Q: The target is a putative excisionase from Hyphomicrobiales, possibly a single domain of it: MDNYKTIVSISEIAHEYGVSRTTIYAEIKAKRLTAKKLGNRTLIRRTDAEAWYAALPDLDTSREAA
The starting binder is an antibody Fv: VH: EVQLQQSGPELVKPGASVKMSCKASGYTSTNAFVNWVKQSHGKSLEWIGRIYVKVDKTFYNQKFKGKATLTVDKSSRTAHMELRSLTSADSALYFCVRRDLDDVYGTAYWGQGTTVTVSS VL: DILLTQSPAILSVSPGERVSFSCRASQSISSVLHWYQQRTNGSPRLVIKYASTLDSGIPSRFSGSGSGTDFTLSINSVESEDIADYYCQQDIGLRSTFGGGTKLEIK

Backbone model:
């Protein structure tokens, strides 16, 4: 009954990954982050967010390699 | 359904390196993480790192940076972990754990484990 | 790193009793917490995914609850086959961690 949300909002992803909502919108527009629309709402699969975040380029390879 | 087959046990000398494998069978996709987990002497689990297969990108627990190197061969559906500069502290059971990102409710598949024993 | 603290280290109960396992995260992990069972000489197996979703093939006596930082795995009527070590795992970001484990013993 209280299912884990497999579909999340832009605000939830922004909070969980520590990025701005503006960044999330830009990534969706660039089609690097898969999203779906339901009316005016933007819906994102958690696994699509995971794949997107894992594929982001590194700012500093020493940080990611750590 | 996915099954993971890990390479056999390794008995190695201090200072040496070992490279173990984890081969996936059954239906698999490249949109997946392969994780590696250390278990010392039946004790708690330590996450070593993961590789995102699709783009061949690795993420490490800082404790294992410089100790472990993760790679994947997409064509053979085989992931590898190399441990270098072995000491007795590296003697452990090592698991690979696969999670496909195309299955939002899917399970984590665990290999049977590879035992590494660093000689005394 | 997100630290997961499991308590207690050992649970000793009689068959048929209800038991609960605690996992506390050092910061919010939303509901991205998984529970694993590991029997002696076995590989871990997933029991509960995403805090509350039962994995396929796991008996309905198992349940999970919680979000944020406090999580609970429960078995409402313990059976002898449930003797095992239980681990929580957070997987919210790029780097995962496991709790230290809780051993379940049957009196």
Where do they meet?

A: The site spans helical residues H15 to Y17, R46, T47, E50, A51 and Y53 to A55, plus loop residues D2 to K5 and L56 to D58. Target residues carry no prefix; H: and L: mark the antibody's heavy and light chains, each numbered sequentially. All structures and binding changes here are computed predictions, not experimental observations.

Q: What does H:Y105->H + L:Y50->R do?

A: The modelled interface deteriorates sharply. In the starting design, H:Y105 in CDR-H3 rests against T6 and L:Y50 in CDR-L2 against Y4. With both replaced, the antibody has no reliable predicted placement, so the new contacts are unknown and neither mutation can be singled out.

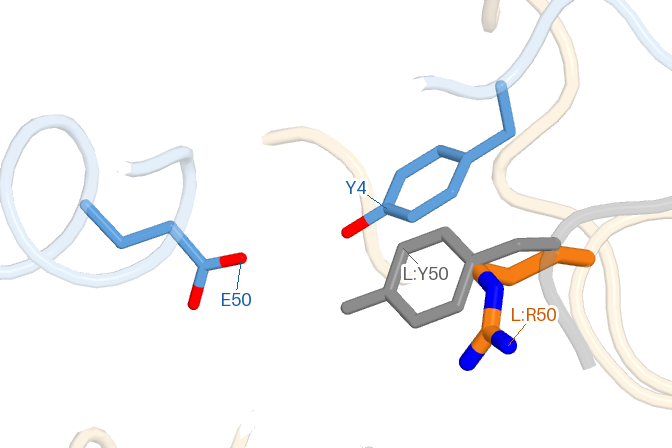
L:Y50->R beside target Y4 and E50, with the old side chain gray, the new one orange and target residues blue. Here and below, any dashes link polar atoms that lie close in one sampled model; only those that persist from model to model count as bonds in the text.

Q: And H:F59->A, in CDR-H2?

A: The modelled interface holds about level. The phenylalanine lies against A54, while alanine makes no lasting contact. H:K57 trades its hydrogen bond to the L56 backbone for contact with A55, L:L94 leaves A54, and L:Y50 gains a hydrogen bond to E50. The ring appears dispensable, but the starting design remains the running best.

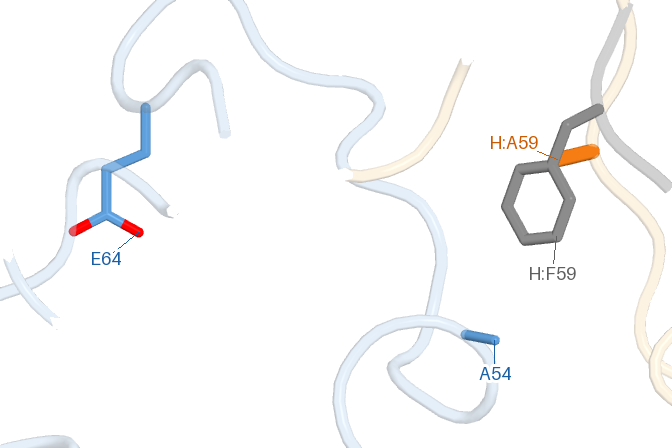
H:F59->A with target A54 and E64.

Q: How does H:Y105->S + L:T53->Y fare?

A: The modelled interface improves, and this candidate becomes the running best. H:S105 gives up the tyrosine's contact with T6 and only grazes Y4. In CDR-L2, L:Y53 settles against Y4, which threonine hardly reached. The antibody also shifts, bringing L:V32 against E16 and L:L94 against E50. A broad aromatic surface plausibly suits Y4, though the credit belongs to the pair.

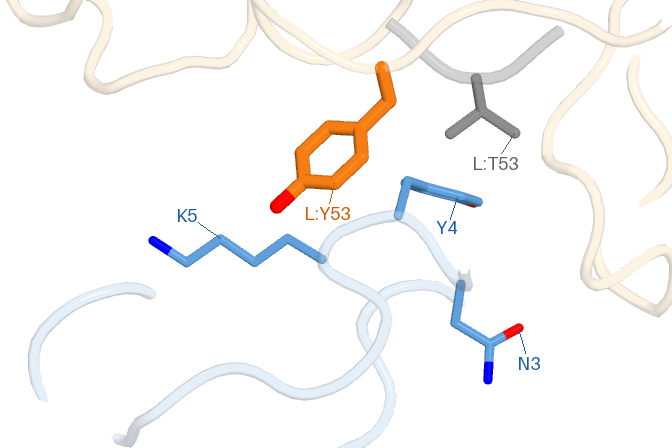
L:T53->Y near target N3, Y4 and K5.

Q: What follows from H:L101->S + L:V32->I?

A: A large deterioration of the modelled interface. In the running best, H:L101 in CDR-H3 touches T47 and A51 and hydrogen-bonds to T47 through its backbone, while L:V32 in CDR-L1 meets E16. The candidate yields no trustworthy arrangement of the complex. Lost nonpolar bulk or crowding by isoleucine could be responsible, and the two cannot be separated.

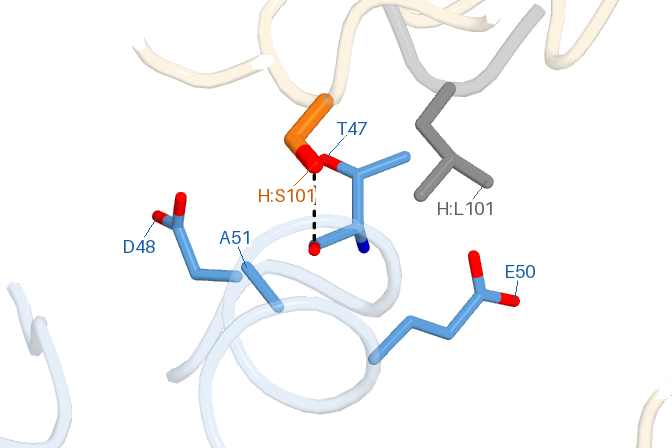
H:L101->S with target T47, D48, E50 and A51.

Q: What about L:Y50->N?

A: The modelled interface deteriorates. Tyrosine here lies against Y4 and R46 and hydrogen-bonds to E50; asparagine retains only Y4. The contacts of L:V32 with E16 and L:L94 with E50 also disappear. Asparagine can form hydrogen bonds, but it probably lacks the reach and flat surface to span this patch.

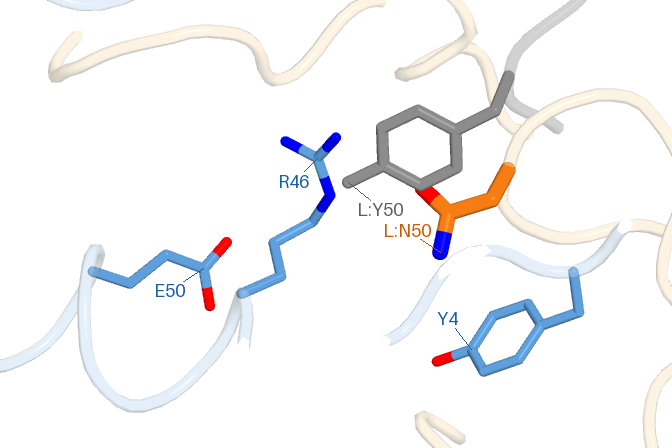
L:Y50->N among target Y4, R46 and E50.

Q: What happens when H:F59->Y adds a hydroxyl?

A: That makes the modelled interface deteriorate. Tyrosine keeps the contact with A54 and adds a hydrogen bond to its backbone, but L:L94 loses E50. Since alanine is tolerated here, the position seems to contribute little, and accommodating the hydroxyl may disturb better contacts nearby. An added hydrogen bond is not automatically a gain.

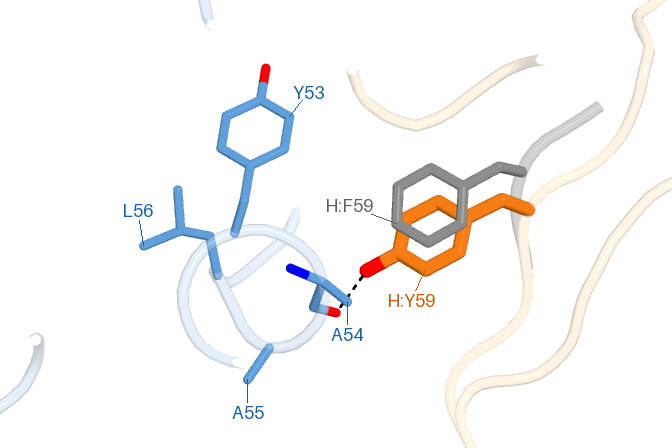
H:F59->Y beside target Y53, A54, A55 and L56.

Q: How does L:V32->R turn out?

A: The modelled interface improves, giving a new running best. Valine simply touches E16. Arginine keeps that contact and forms salt bridges with E16 and E50, its long, positively charged side chain linking acids from separate helices. This apparently outweighs having the positive R46 close by.

Elsewhere, H:F33 gains E50, and H:Y52 and H:K57 reach A55, while H:F59 leaves A54 and H:K57 loses its hydrogen bond to the L56 backbone.

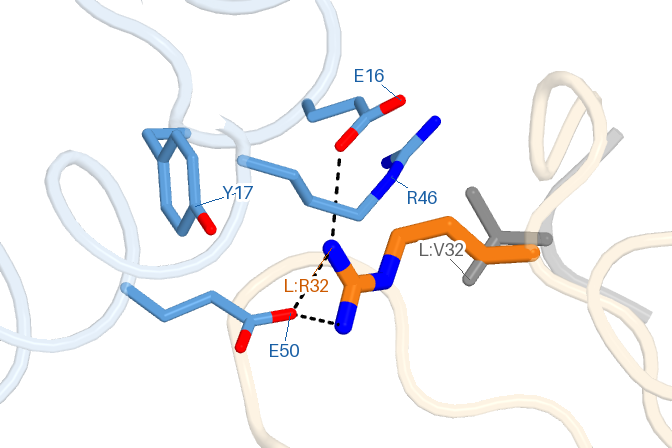
L:V32->R among target E16, Y17, R46 and E50.

Q: What is the effect of H:V104->P in CDR-H3?

A: The modelled interface is essentially unchanged, and the running best keeps its valine. That side chain only skims Y4 and R45, and proline similarly skims D2 and Y4. With so little side-chain contact at stake, the exchange probably matters little in this setting.

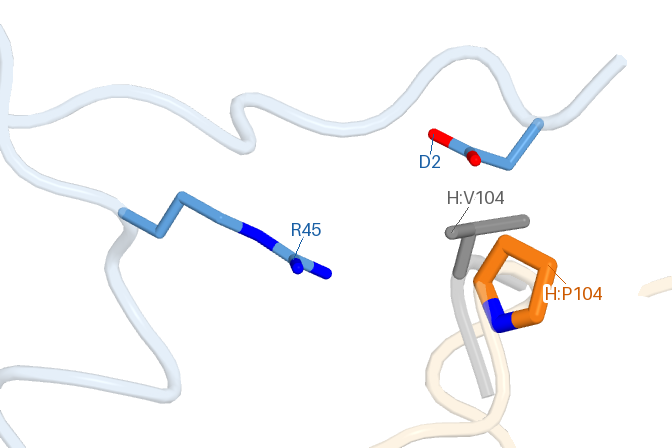
H:V104->P with target D2 and R45.

Q: And L:S31->D, in CDR-L1?

A: With this mutation the modelled interface improves, and it is carried into the running best. Serine has no persistent partner, whereas aspartate forms a salt bridge with R46. It sits near the likewise negative E16, but neighbouring L:R32 may soften that repulsion: the loop now offers a mixed pair of charges to a mixed patch. H:V104 also gains a hydrogen bond from its backbone to Y4, while L:Y50 loses the one to E50.

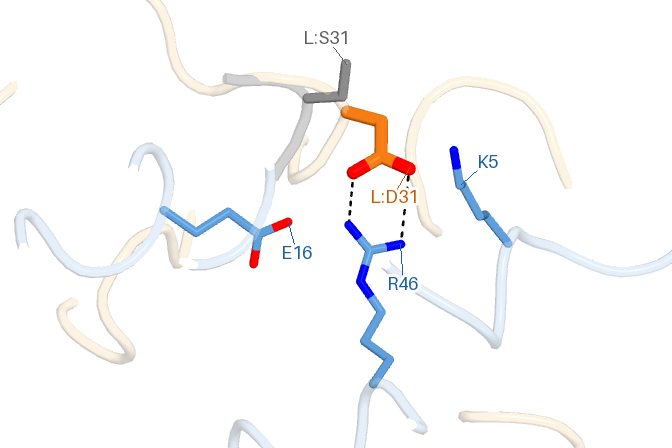
L:S31->D near target K5, E16 and R46.

Q: What comes of H:Y52->D + L:I92->M?

A: The modelled interface deteriorates greatly. H:Y52 in CDR-H2 covers A51, A54 and A55, which aspartate scarcely reaches. In CDR-L3, methionine preserves the isoleucine's contact with E16. Also lost are the H:V104 hydrogen bond to Y4, L:Y53 against D2 and L:L94 against Y17. A short, charged side chain looks ill suited to an alanine surface, but methionine may share the blame.

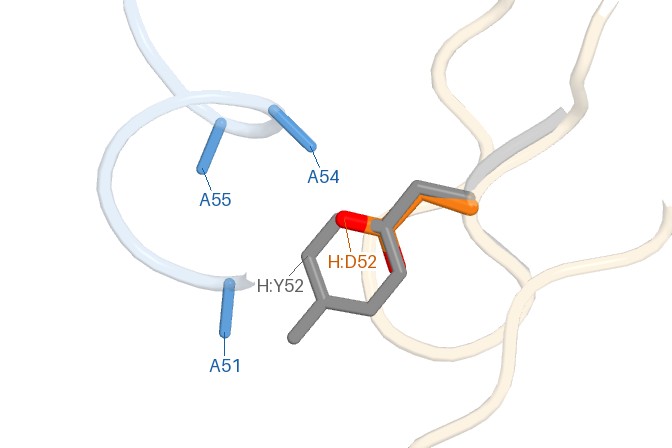
H:Y52->D facing target A51, A54 and A55.

Q: What does L:I92->V + L:G93->S do in CDR-L3?

A: The deterioration of the modelled interface is severe. L:I92 rests against E16, and L:G93 makes a backbone-to-backbone hydrogen bond with it. Valine has no stable contact, and serine merely brushes Y53, so this stretch of loop lets go of E16. The heavy chain also loses H:F33 against E50, H:Y52 against A55 and the H:V104 bond to Y4. This candidate alone cannot apportion the damage.

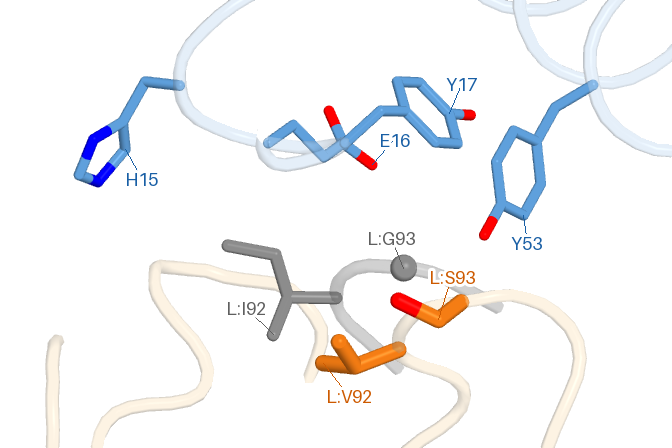
L:I92->V + L:G93->S with target H15, E16, Y17 and Y53.

Q: And L:I92->V by itself?

A: The modelled interface again deteriorates sharply, so the serine is not needed for a large loss. Valine, just one carbon smaller, hardly reaches E16. The L:G93 backbone bond to E16 disappears even with glycine present, along with the H:K57 salt bridge to D58 and the H:V104 bond to Y4. Isoleucine's extra reach probably helps seat the loop.

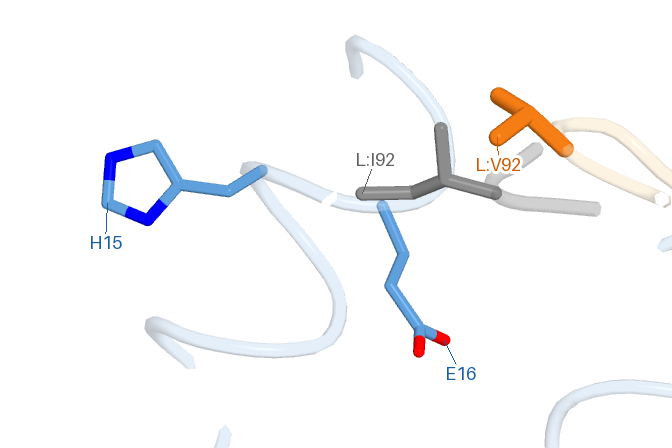
L:I92->V beside target H15 and E16.

Q: How does H:Y52->W compare with the running best?

A: The modelled interface deteriorates. Tryptophan covers A51, A54 and A55 just as tyrosine does, and H:K57 gains hydrogen bonds to the backbone of A54 and A55. However, the H:V104 bond to Y4, the L:G93 bond to E16 and the L:L94 contact with Y17 all go. The larger ring may nudge the antibody out of position elsewhere.

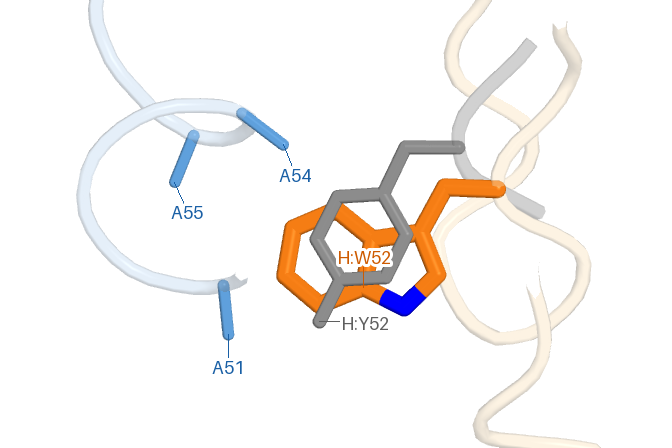
H:Y52->W over target A51, A54 and A55.

Q: What about L:L94->H?

A: This brings a steep deterioration in the modelled interface. The CDR-L3 leucine nestles among Y17, E50 and Y53. Histidine touches and hydrogen-bonds to Y53 but loses the others, and H:Y52 slips off A55. A branched, nonpolar side chain seems to fill this space better than a flat, polar ring.

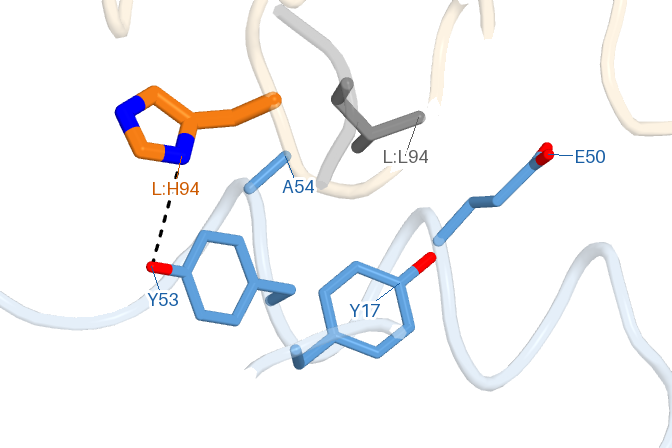
L:L94->H with target Y17, E50, Y53 and A54.

Q: What happens with L:R32->L?

A: The modelled interface deteriorates substantially. Leucine still touches E16, but the salt bridges to E16 and E50 vanish, and the acidic L:D91 now sits close to E50. H:F33 loses E50, H:Y52 loses A55, and the H:V104 bond to Y4 breaks. With valine also inferior to arginine here, the likely need is a positive charge between the acids, even at the price of approaching R46.

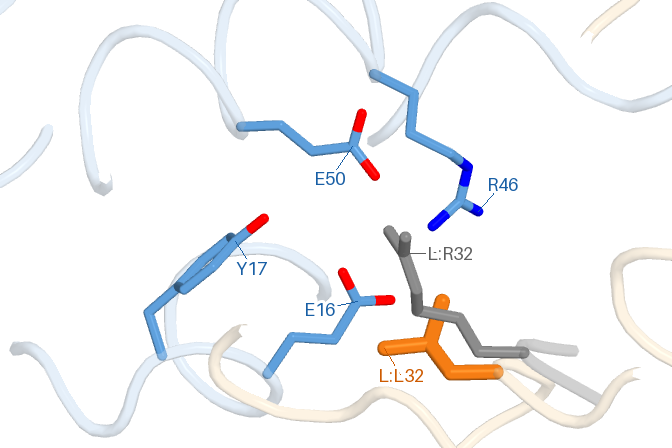
L:R32->L among target E16, Y17, R46 and E50.

Q: And H:G106->E, in CDR-H3?

A: Here the modelled interface deteriorates. Glycine makes only glancing contact with Y4, and glutamate does the same with T6, finding no charged partner. The H:V104 bond to Y4 and the L:Y50 contact with Y4 are both lost. The added bulk, or the loss of glycine's flexibility, may unsettle the region around Y4.

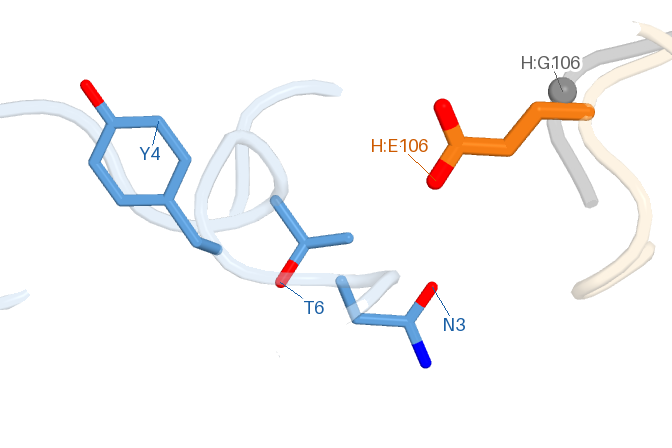
H:G106->E near target N3, Y4 and T6.

Q: Which design is best overall?

A: The one carrying H:Y105->S + L:T53->Y + L:V32->R + L:S31->D. Its modelled interface improves greatly on the start and is predicted with confidence. Its sequence is: VH: EVQLQQSGPELVKPGASVKMSCKASGYTSTNAFVNWVKQSHGKSLEWIGRIYVKVDKTFYNQKFKGKATLTVDKSSRTAHMELRSLTSADSALYFCVRRDLDDVSGTAYWGQGTTVTVSS VL: DILLTQSPAILSVSPGERVSFSCRASQSISDRLHWYQQRTNGSPRLVIKYASYLDSGIPSRFSGSGSGTDFTLSINSVESEDIADYYCQQDIGLRSTFGGGTKLEIK

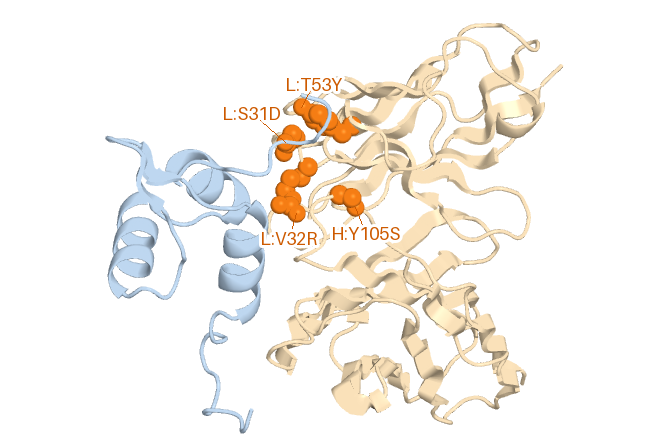
The final complex, with the target pale blue, the binder pale orange and side chains that differ from the start as orange spheres.

Q: So what does this target want from a binder?

A: The predictions favor matched charges at the patch formed by E16, R46 and E50: arginine at L:32 to bridge the acids and aspartate at L:31 for R46. Salt bridges from H:R99 to E50 and H:K57 to D58 are also present, though not tested by mutation.

Around those charges, they favor closely fitted nonpolar and aromatic side chains. L:I92 meets E16, with the L:G93 backbone bonded alongside, and L:L94 fills the space by Y17 and Y53. L:Y50 lies against Y4 and R46, and L:Y53, introduced together with H:S105, covers D2 to Y4. H:Y52 spreads over the alanine face at A51, A54 and A55, flanked by H:F33, H:V55 and H:L101.

The predictions argue against removing the charge at L:32, shortening L:I92 or L:Y50, enlarging H:Y52, and placing histidine at L:94 or glutamate at H:106. H:F59 tolerates alanine and H:V104 tolerates proline in the designs where each is tried. A new hydrogen bond is a poor bargain when it costs contacts elsewhere, as with tyrosine at H:59.